Editing a minibinder against an MmcQ/YjbR family protein

A tryptophan on a strand, with leucines close by, is the landmark of this site on the target, an MmcQ/YjbR family DNA-binding protein from Weiservirinae.

Target sequence: MSSFTANDRVAQTILDQIGVPTLMRLGAHKVTRYLDAVTFNVKLAMPGQSRGRIMLAKVTLTPADTYNVSIGYLQRKTLDWVSLTDAEGVYVDSMVEIFRRHAKLA

Starting binder, 82 residues: SESWLEKQAQILAKELIEELGPNVDEKALSKAFVKGLRAGFEKAREKLKKKDDDDEEEGYLDVEGVLQEVYERFVERLKAAQ

The two are predicted to dock like this:
């Protein structure tokens, strides 16, 4: 199966790299595992807002052995995507630091 | 936005072609996914409470859930057509 079925190796590696303490601080839940990616919900606030909201995080391992990180939500009224984070082609240390910075603010 | 939704539709169309190998134009399939995703998100929005500040848990659009539901519906339809 392609990216919508369980091949847990990449997804589990990404989750291990981020780490359980960071994921717990983010309120990570509803984990979905794909061939080259993992998605999960987090609770985070947009810059300048104190109220958190449920966002969708997606981390994809690219063929170049870099990561793409997307965190955002779909605005209820407009159905527009509101992005908190959109990092492309980053290495593992940067990918992990993205989540650790958000977890410190959470 | 339309560009984010269109990007998701392109991803799902590619995934479906890789998974089932239908002999269809990828762009036509992507357009069908745009329509399916828009309808799915509109339906999900209608099921939410009117206001997020009610006594209940915060209402949020389950983005991954809608993406998965629409994809699986397209898979089911293609399998039934074979």

The tryptophan is target W81, and binder W4 rests against both it and target L74. All structures and outcomes here are computed, and none has been checked by experiment. Each variant edits the current lead, which at first is the starting binder, and is judged against it.

1. In binder helix 2, F41 lies against target L74 and L79, while R45 touches target R76 and L79 and hydrogen-bonds to the backbone of R76 and K77. Does F41W+R45W retain, exceed or fall short of the current lead's binding? Prediction: It falls far short. No reliable bound arrangement emerges. Two bulky indole rings may be too much for this patch, though neither edit can be blamed alone.

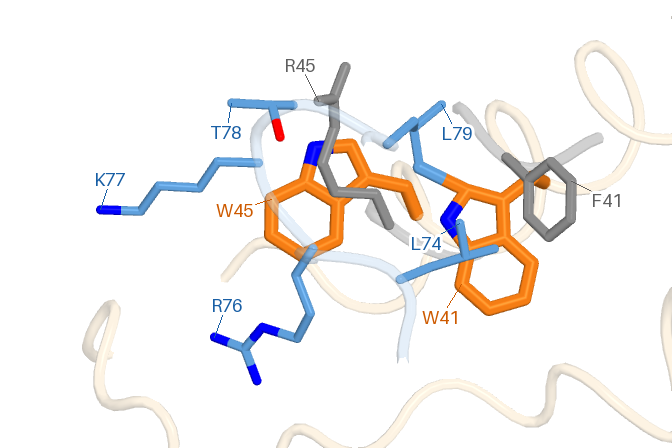
F41W+R45W beside target L74, R76, K77 and L79, with old side chains gray, new ones orange and target residues blue. The close-ups each come from a single predicted structure, whose polar contacts are dashed; only those that persist from model to model count as bonds in the text.

2. In helix 3, binder E64 hydrogen-bonds to target Y34 and leans on Y34, T39 and L56, while binder Y71 meets target F4. Is E64P+Y71R an upgrade? Prediction: No, a downgrade. P64 keeps only target L56, R71 has no lasting partner, and the binder shifts. The lost hydrogen bond and aromatic contact probably matter, and proline may also strain the helix.

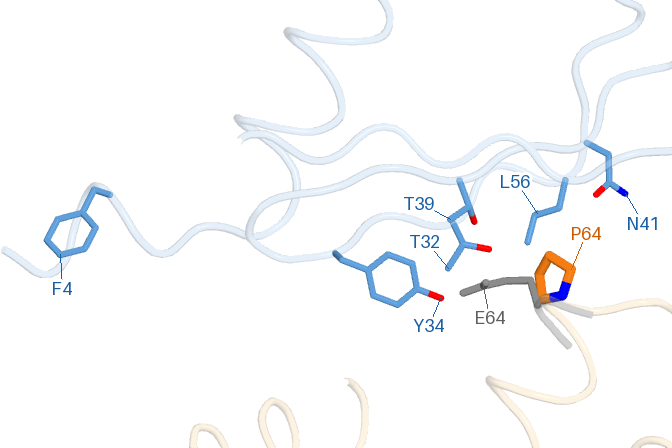
E64P with target Y34, T39 and L56.

3. Binder F41 covers target L74 and L79, and binder loop residue L61 also touches that L74. How does F41L+L61A fare against the current lead? Prediction: It fares far worse. L41 still reaches both leucines, but the binder moves and A61 meets target K30 instead. Smaller side chains probably leave the hydrophobic patch less well covered.

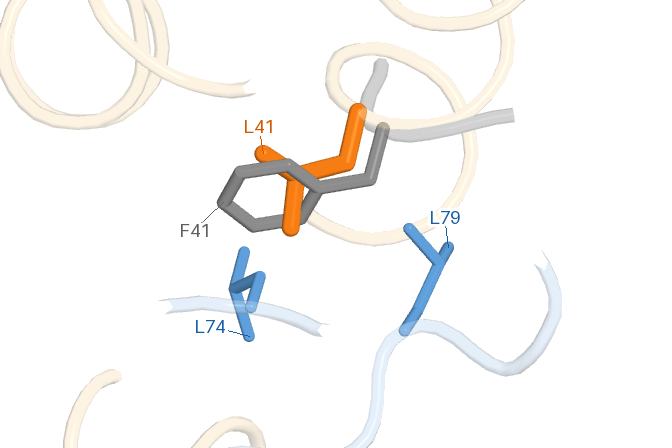
F41L with target L74 and L79.

4. Binder L61 contacts target L74, and binder E64 supplies the hydrogen bond to target Y34. What's the likely effect of L61I+E64I? Prediction: Likely a loss in binding. I61 stays on target L74, while I64 sits against target T32, T39 and L56. Isoleucine's side chain cannot hydrogen-bond, so losing Y34 is a plausible cause.

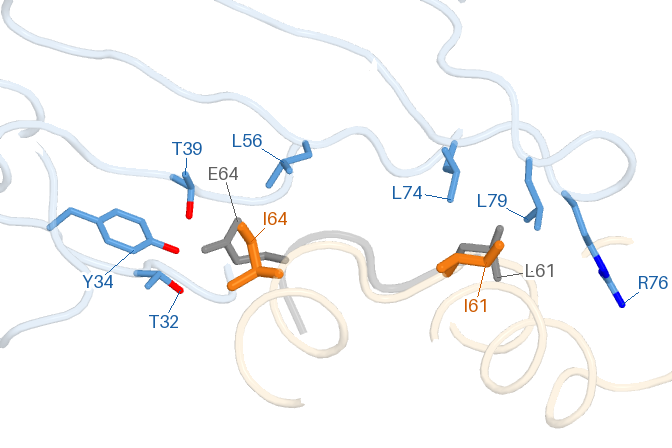
L61I+E64I with target T32, Y34, T39, L56 and L74.

5. In helix 1, binder E15 hydrogen-bonds to target S2 and S3, while binder E64 engages target Y34, T39 and L56. Does E15D+E64L retain, exceed or fall short of the current lead's binding? Prediction: It falls short by a wide margin. The binder cannot be placed with confidence. Aspartate's shorter reach and leucine's lack of a polar tip may weaken two attachment points at once.

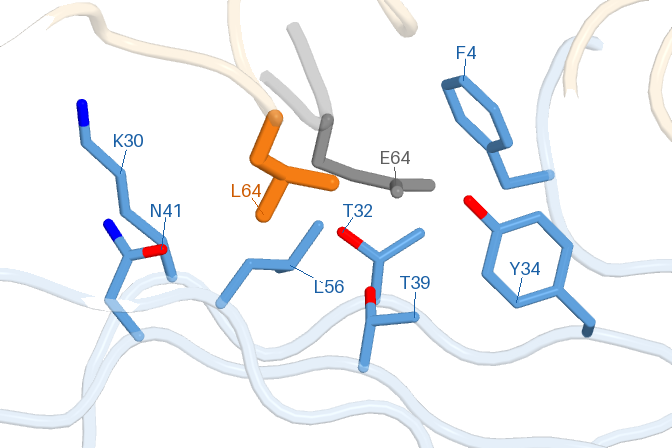
E64L with target Y34, T39 and L56.

6. Binder S1 makes a backbone hydrogen bond to target D80, and L12 in binder helix 1 rests on target F4. Is S1D+L12R an upgrade? Prediction: No, a downgrade. D1 has no stable contact, R12 only grazes target Y34, and binder R45 leaves target L79. A charged side chain may be a poorer neighbor than leucine for the F4 ring.

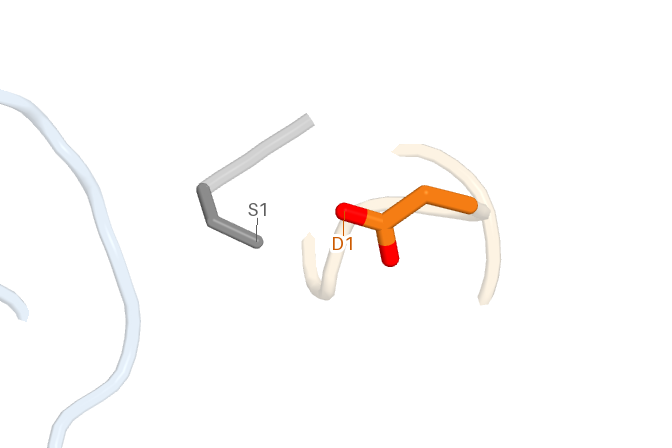
S1D, with the old binder overlaid on the new placement and no target residue near enough to draw.

7. Binder E19, in helix 1, only brushes target S2, and binder loop residue D53 has no regular partner. How does E19L+D53S fare against the current lead? Prediction: It fares about equally. Neither new residue holds the target, and the bond from binder S1 to target D80 disappears. These contacts seem to contribute little in this design, and the edits are not kept.

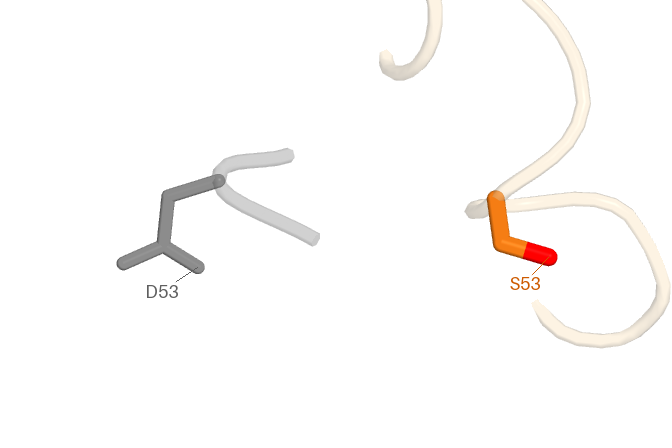
D53S, with the old binder overlaid on the new placement and no target residue within drawing range.

8. Binder E15 hydrogen-bonds to target S2 and S3, with binder E19 at the fringe of that serine pair. What's the likely effect of E15K+E19M? Prediction: Likely no real change. Neither K15 nor M19 keeps a contact, so the serine bonds appear dispensable. That casts suspicion on E64L in variant 5 without isolating it. The current lead stays.

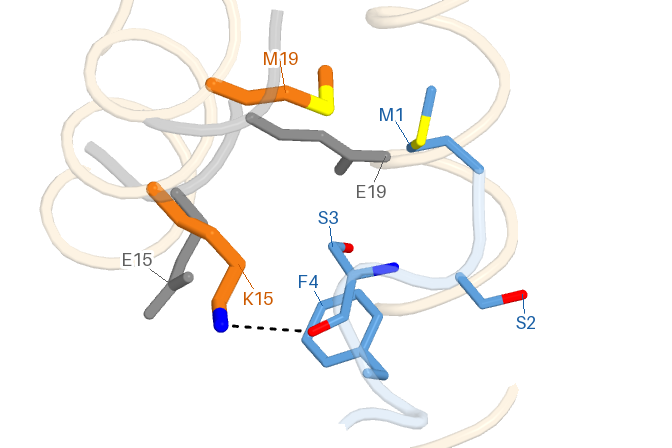
E15K+E19M with target M1, S2, S3 and F4.

9. Binder L5 in helix 1 and binder E56 in the loop have no sustained contact with the target. Does L5I+E56D retain, exceed or fall short of the current lead's binding? Prediction: It exceeds it. I5 lightly touches target L79, and D56 skims target I54. A closer fit at the rim may help, although such faint contacts explain little. Both edits are carried forward.

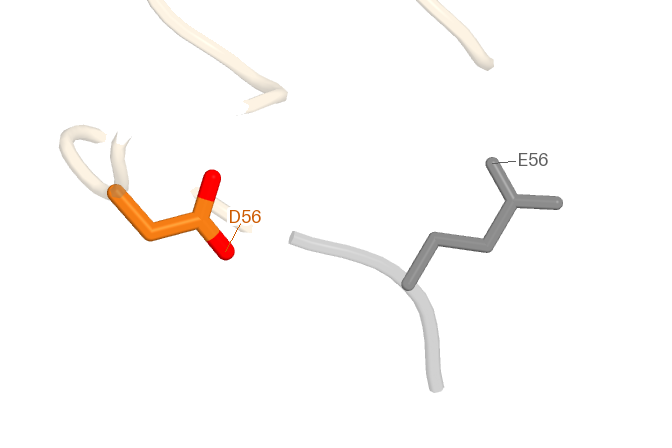
E56D, with the old binder superimposed on the new placement and no target residue close enough to show.

10. In the current lead, binder E19 lies against target S2, and Q68 in binder helix 3 against target F4. Is E19K+Q68N an upgrade? Prediction: No, a downgrade. K19 loses contact and N68 merely brushes target Y34, although binder E64 gains a hydrogen bond to target T39. Since earlier E19 edits were tolerated, the shorter asparagine's loss of F4 is the likelier cause.

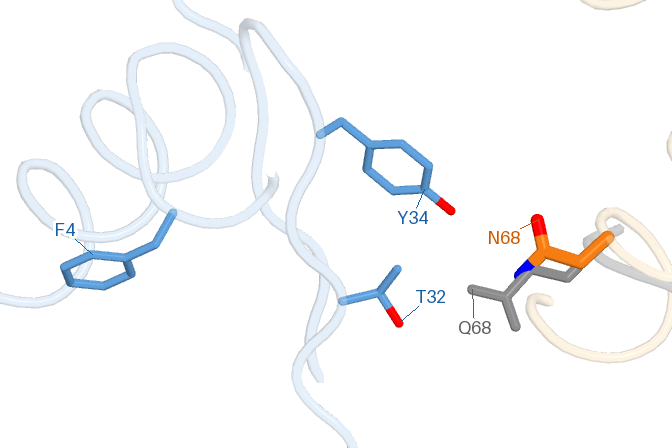
Q68N with target F4, T32 and Y34.

11. Binder F41 sits on target L74 and L79, whereas L67 in binder helix 3 has no settled contact. How does F41W+L67W fare against the current lead? Prediction: It fares far worse. W41 keeps both leucines, W67 grazes target K58, and binder V63 gains target L74. The contacts do not explain the drop, but both variants containing F41W do badly, hinting at excess bulk.

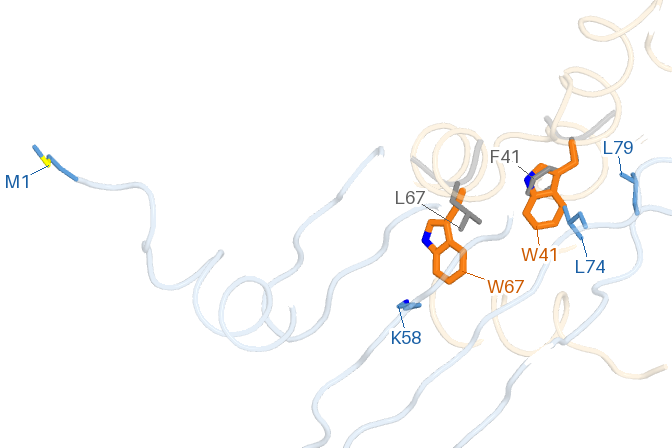
F41W+L67W with target K58, L74 and L79.

12. Binder R45 lies along target R76 and L79 and bonds to the backbone of R76 and K77, while binder Y71 touches target F4. What's the likely effect of R45Q+Y71I? Prediction: Likely a loss in binding. Q45 preserves the backbone bonds but not the packing against R76, and I71 loses F4. The binder shifts, breaking a salt bridge from its D55 to target R53. Hydrogen bonds alone may not make up for the lost packing.

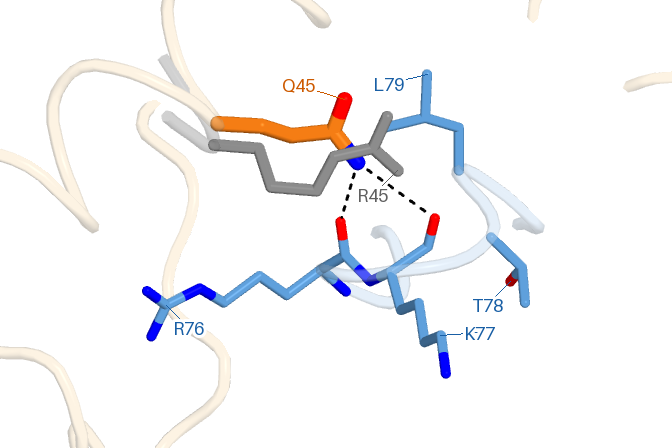
R45Q with target R76, K77 and L79.

13. Neither binder E18 in helix 1 nor binder E46 in helix 2 contacts the target consistently. Is E18I+E46D an upgrade? Prediction: Yes, an upgrade. The new residues also stay off the target, and binder K50 comes near target R51, a pairing of like charges that would normally repel. The contacts leave the gain unexplained. Both edits join the current lead.

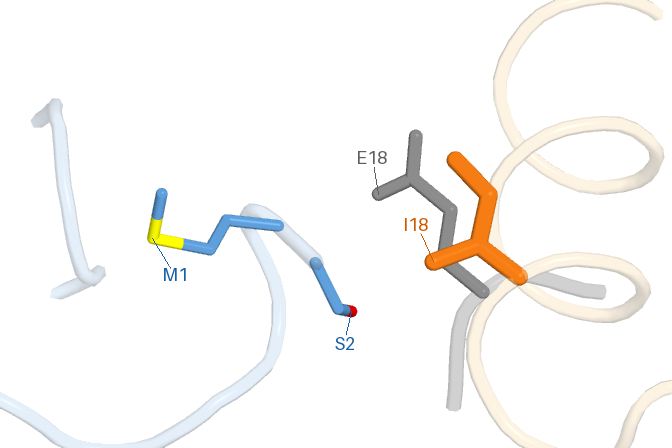
E18I with target M1 and S2.

14. Binder D53 now forms a salt bridge with target R53, touches target Q75 and bonds to the backbone of target R76; I11 in binder helix 1 has no regular partner. Does I11D+D53I retain, exceed or fall short of the current lead's binding? Prediction: It falls far short. D11 pairs with target K58, but I53 has only a backbone hydrogen bond to R76. The binder shifts, and its R45 loses the bond to R76. Position 53 tolerated serine while disengaged, so its charge probably matters once the loop meets the target.

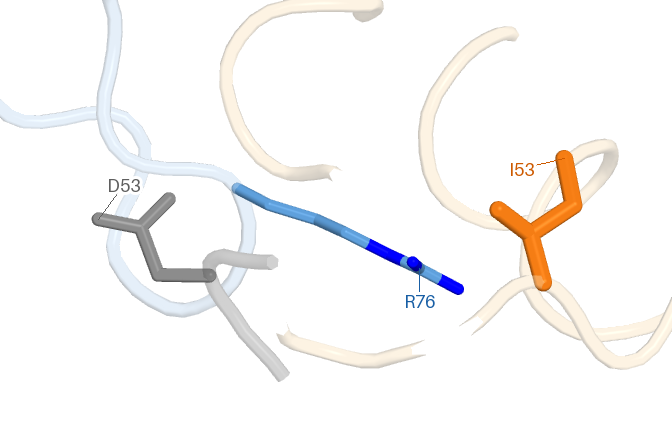
D53I near target R76, with the old binder overlaid on the new placement.

15. Binder E64 still holds target Y34, T39 and L56, and binder Y71 still meets target F4. Is E64P+Y71R an upgrade on this lead? Prediction: No, a downgrade again. P64 retains just target L56, and R71 is left unpartnered. Backbone bonds to target R76 vanish from binder K50 and D52, while one appears from binder K49. The repeat suggests that the cost lies mainly in helix 3 itself.

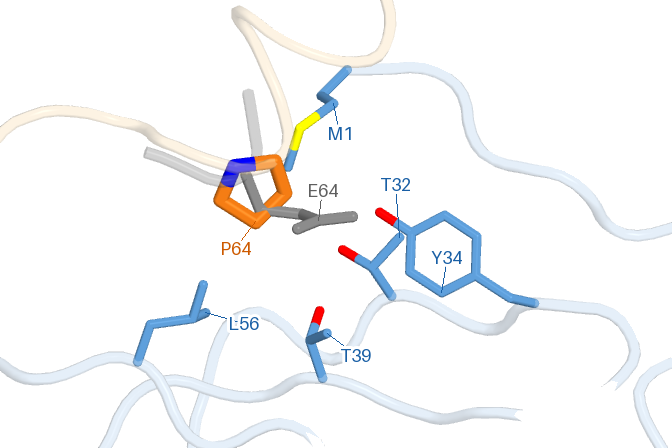
E64P with target T32, Y34, T39 and L56.

16. In the binder loop, D54 forms a salt bridge with target R51, while Y60 hydrogen-bonds to target N41 and rests on target I54. How does D54K+Y60Q fare against the current lead? Prediction: It fares worse. K54 only skims target G52 and R53. Q60 gives up N41 but touches and hydrogen-bonds to target R53 and I54, the latter through its backbone. These gains probably cannot offset reversing a charge beside arginines and removing an aromatic ring.

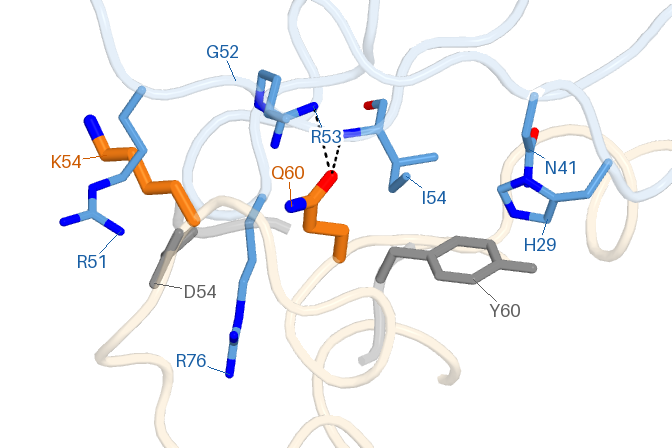
D54K+Y60Q with target N41, R51, G52, R53 and I54.

17. Binder loop residue G59 makes a backbone hydrogen bond to target R76, and binder E19 now has no lasting contact. What's the likely effect of E19L+G59V? Prediction: Likely a loss in binding. L19 remains unengaged, V59 scarcely reaches R76, and binder K50 also loses its bond to that arginine. E19L was tolerated in variant 7, so valine may be restricting a loop shape that glycine allows.

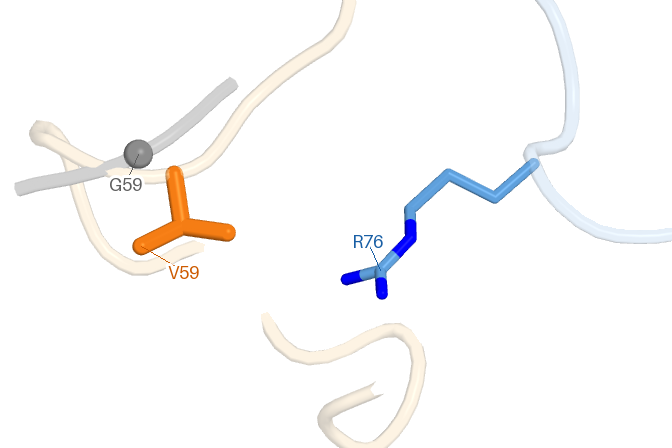
G59V with target R76.

The best design overall is variant 13, which carries L5I+E18I+E46D+E56D. It is predicted to bind better than the start, and its interface is modelled with confidence.

Final sequence: SESWIEKQAQILAKELIIELGPNVDEKALSKAFVKGLRAGFEKARDKLKKKDDDDDEEGYLDVEGVLQEVYERFVERLKAAQ

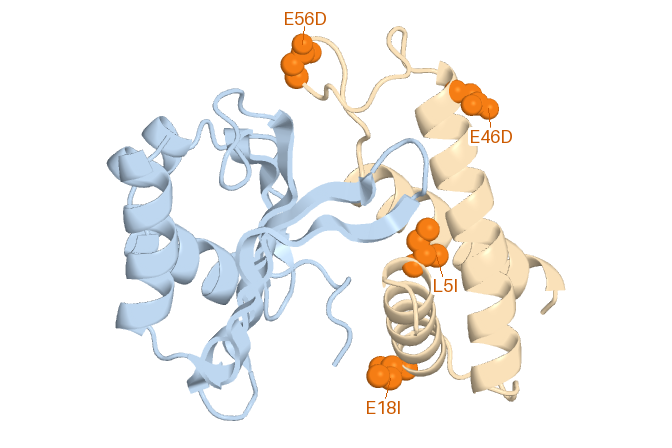
The final complex, with the target pale blue, the binder pale orange and side chains that differ from the start as orange spheres.

What does this target want from a binder? The predictions favor hydrophobic cover over target L56, L74, L79 and W81, supplied by binder W4, I5, F41, L61 and V63. Phenylalanine appears to suit position 41, since variants with leucine or tryptophan there fare far worse. In helix 3, they favor a glutamate at 64 to hydrogen-bond with target Y34, an aromatic ring at 71 against target F4, and glutamine over asparagine at 68.

The target's basic residues K30, K43, R51, R53 and R76 are met by an acidic binder loop containing D53, D54, D55, E57 and D62. Around these, the predictions favor a long arginine at binder position 45, a flexible glycine at 59 and a tyrosine at 60 that both packs and hydrogen-bonds.

They disfavor proline or purely hydrophobic side chains at binder position 64, arginine in place of residues facing target F4, and removing or reversing an engaged loop charge. Because the edits come in pairs, each of these preferences is an inference. Both predicted gains arise at positions that had no stable target contact, which favors preserving the central contacts and varying the residues around them.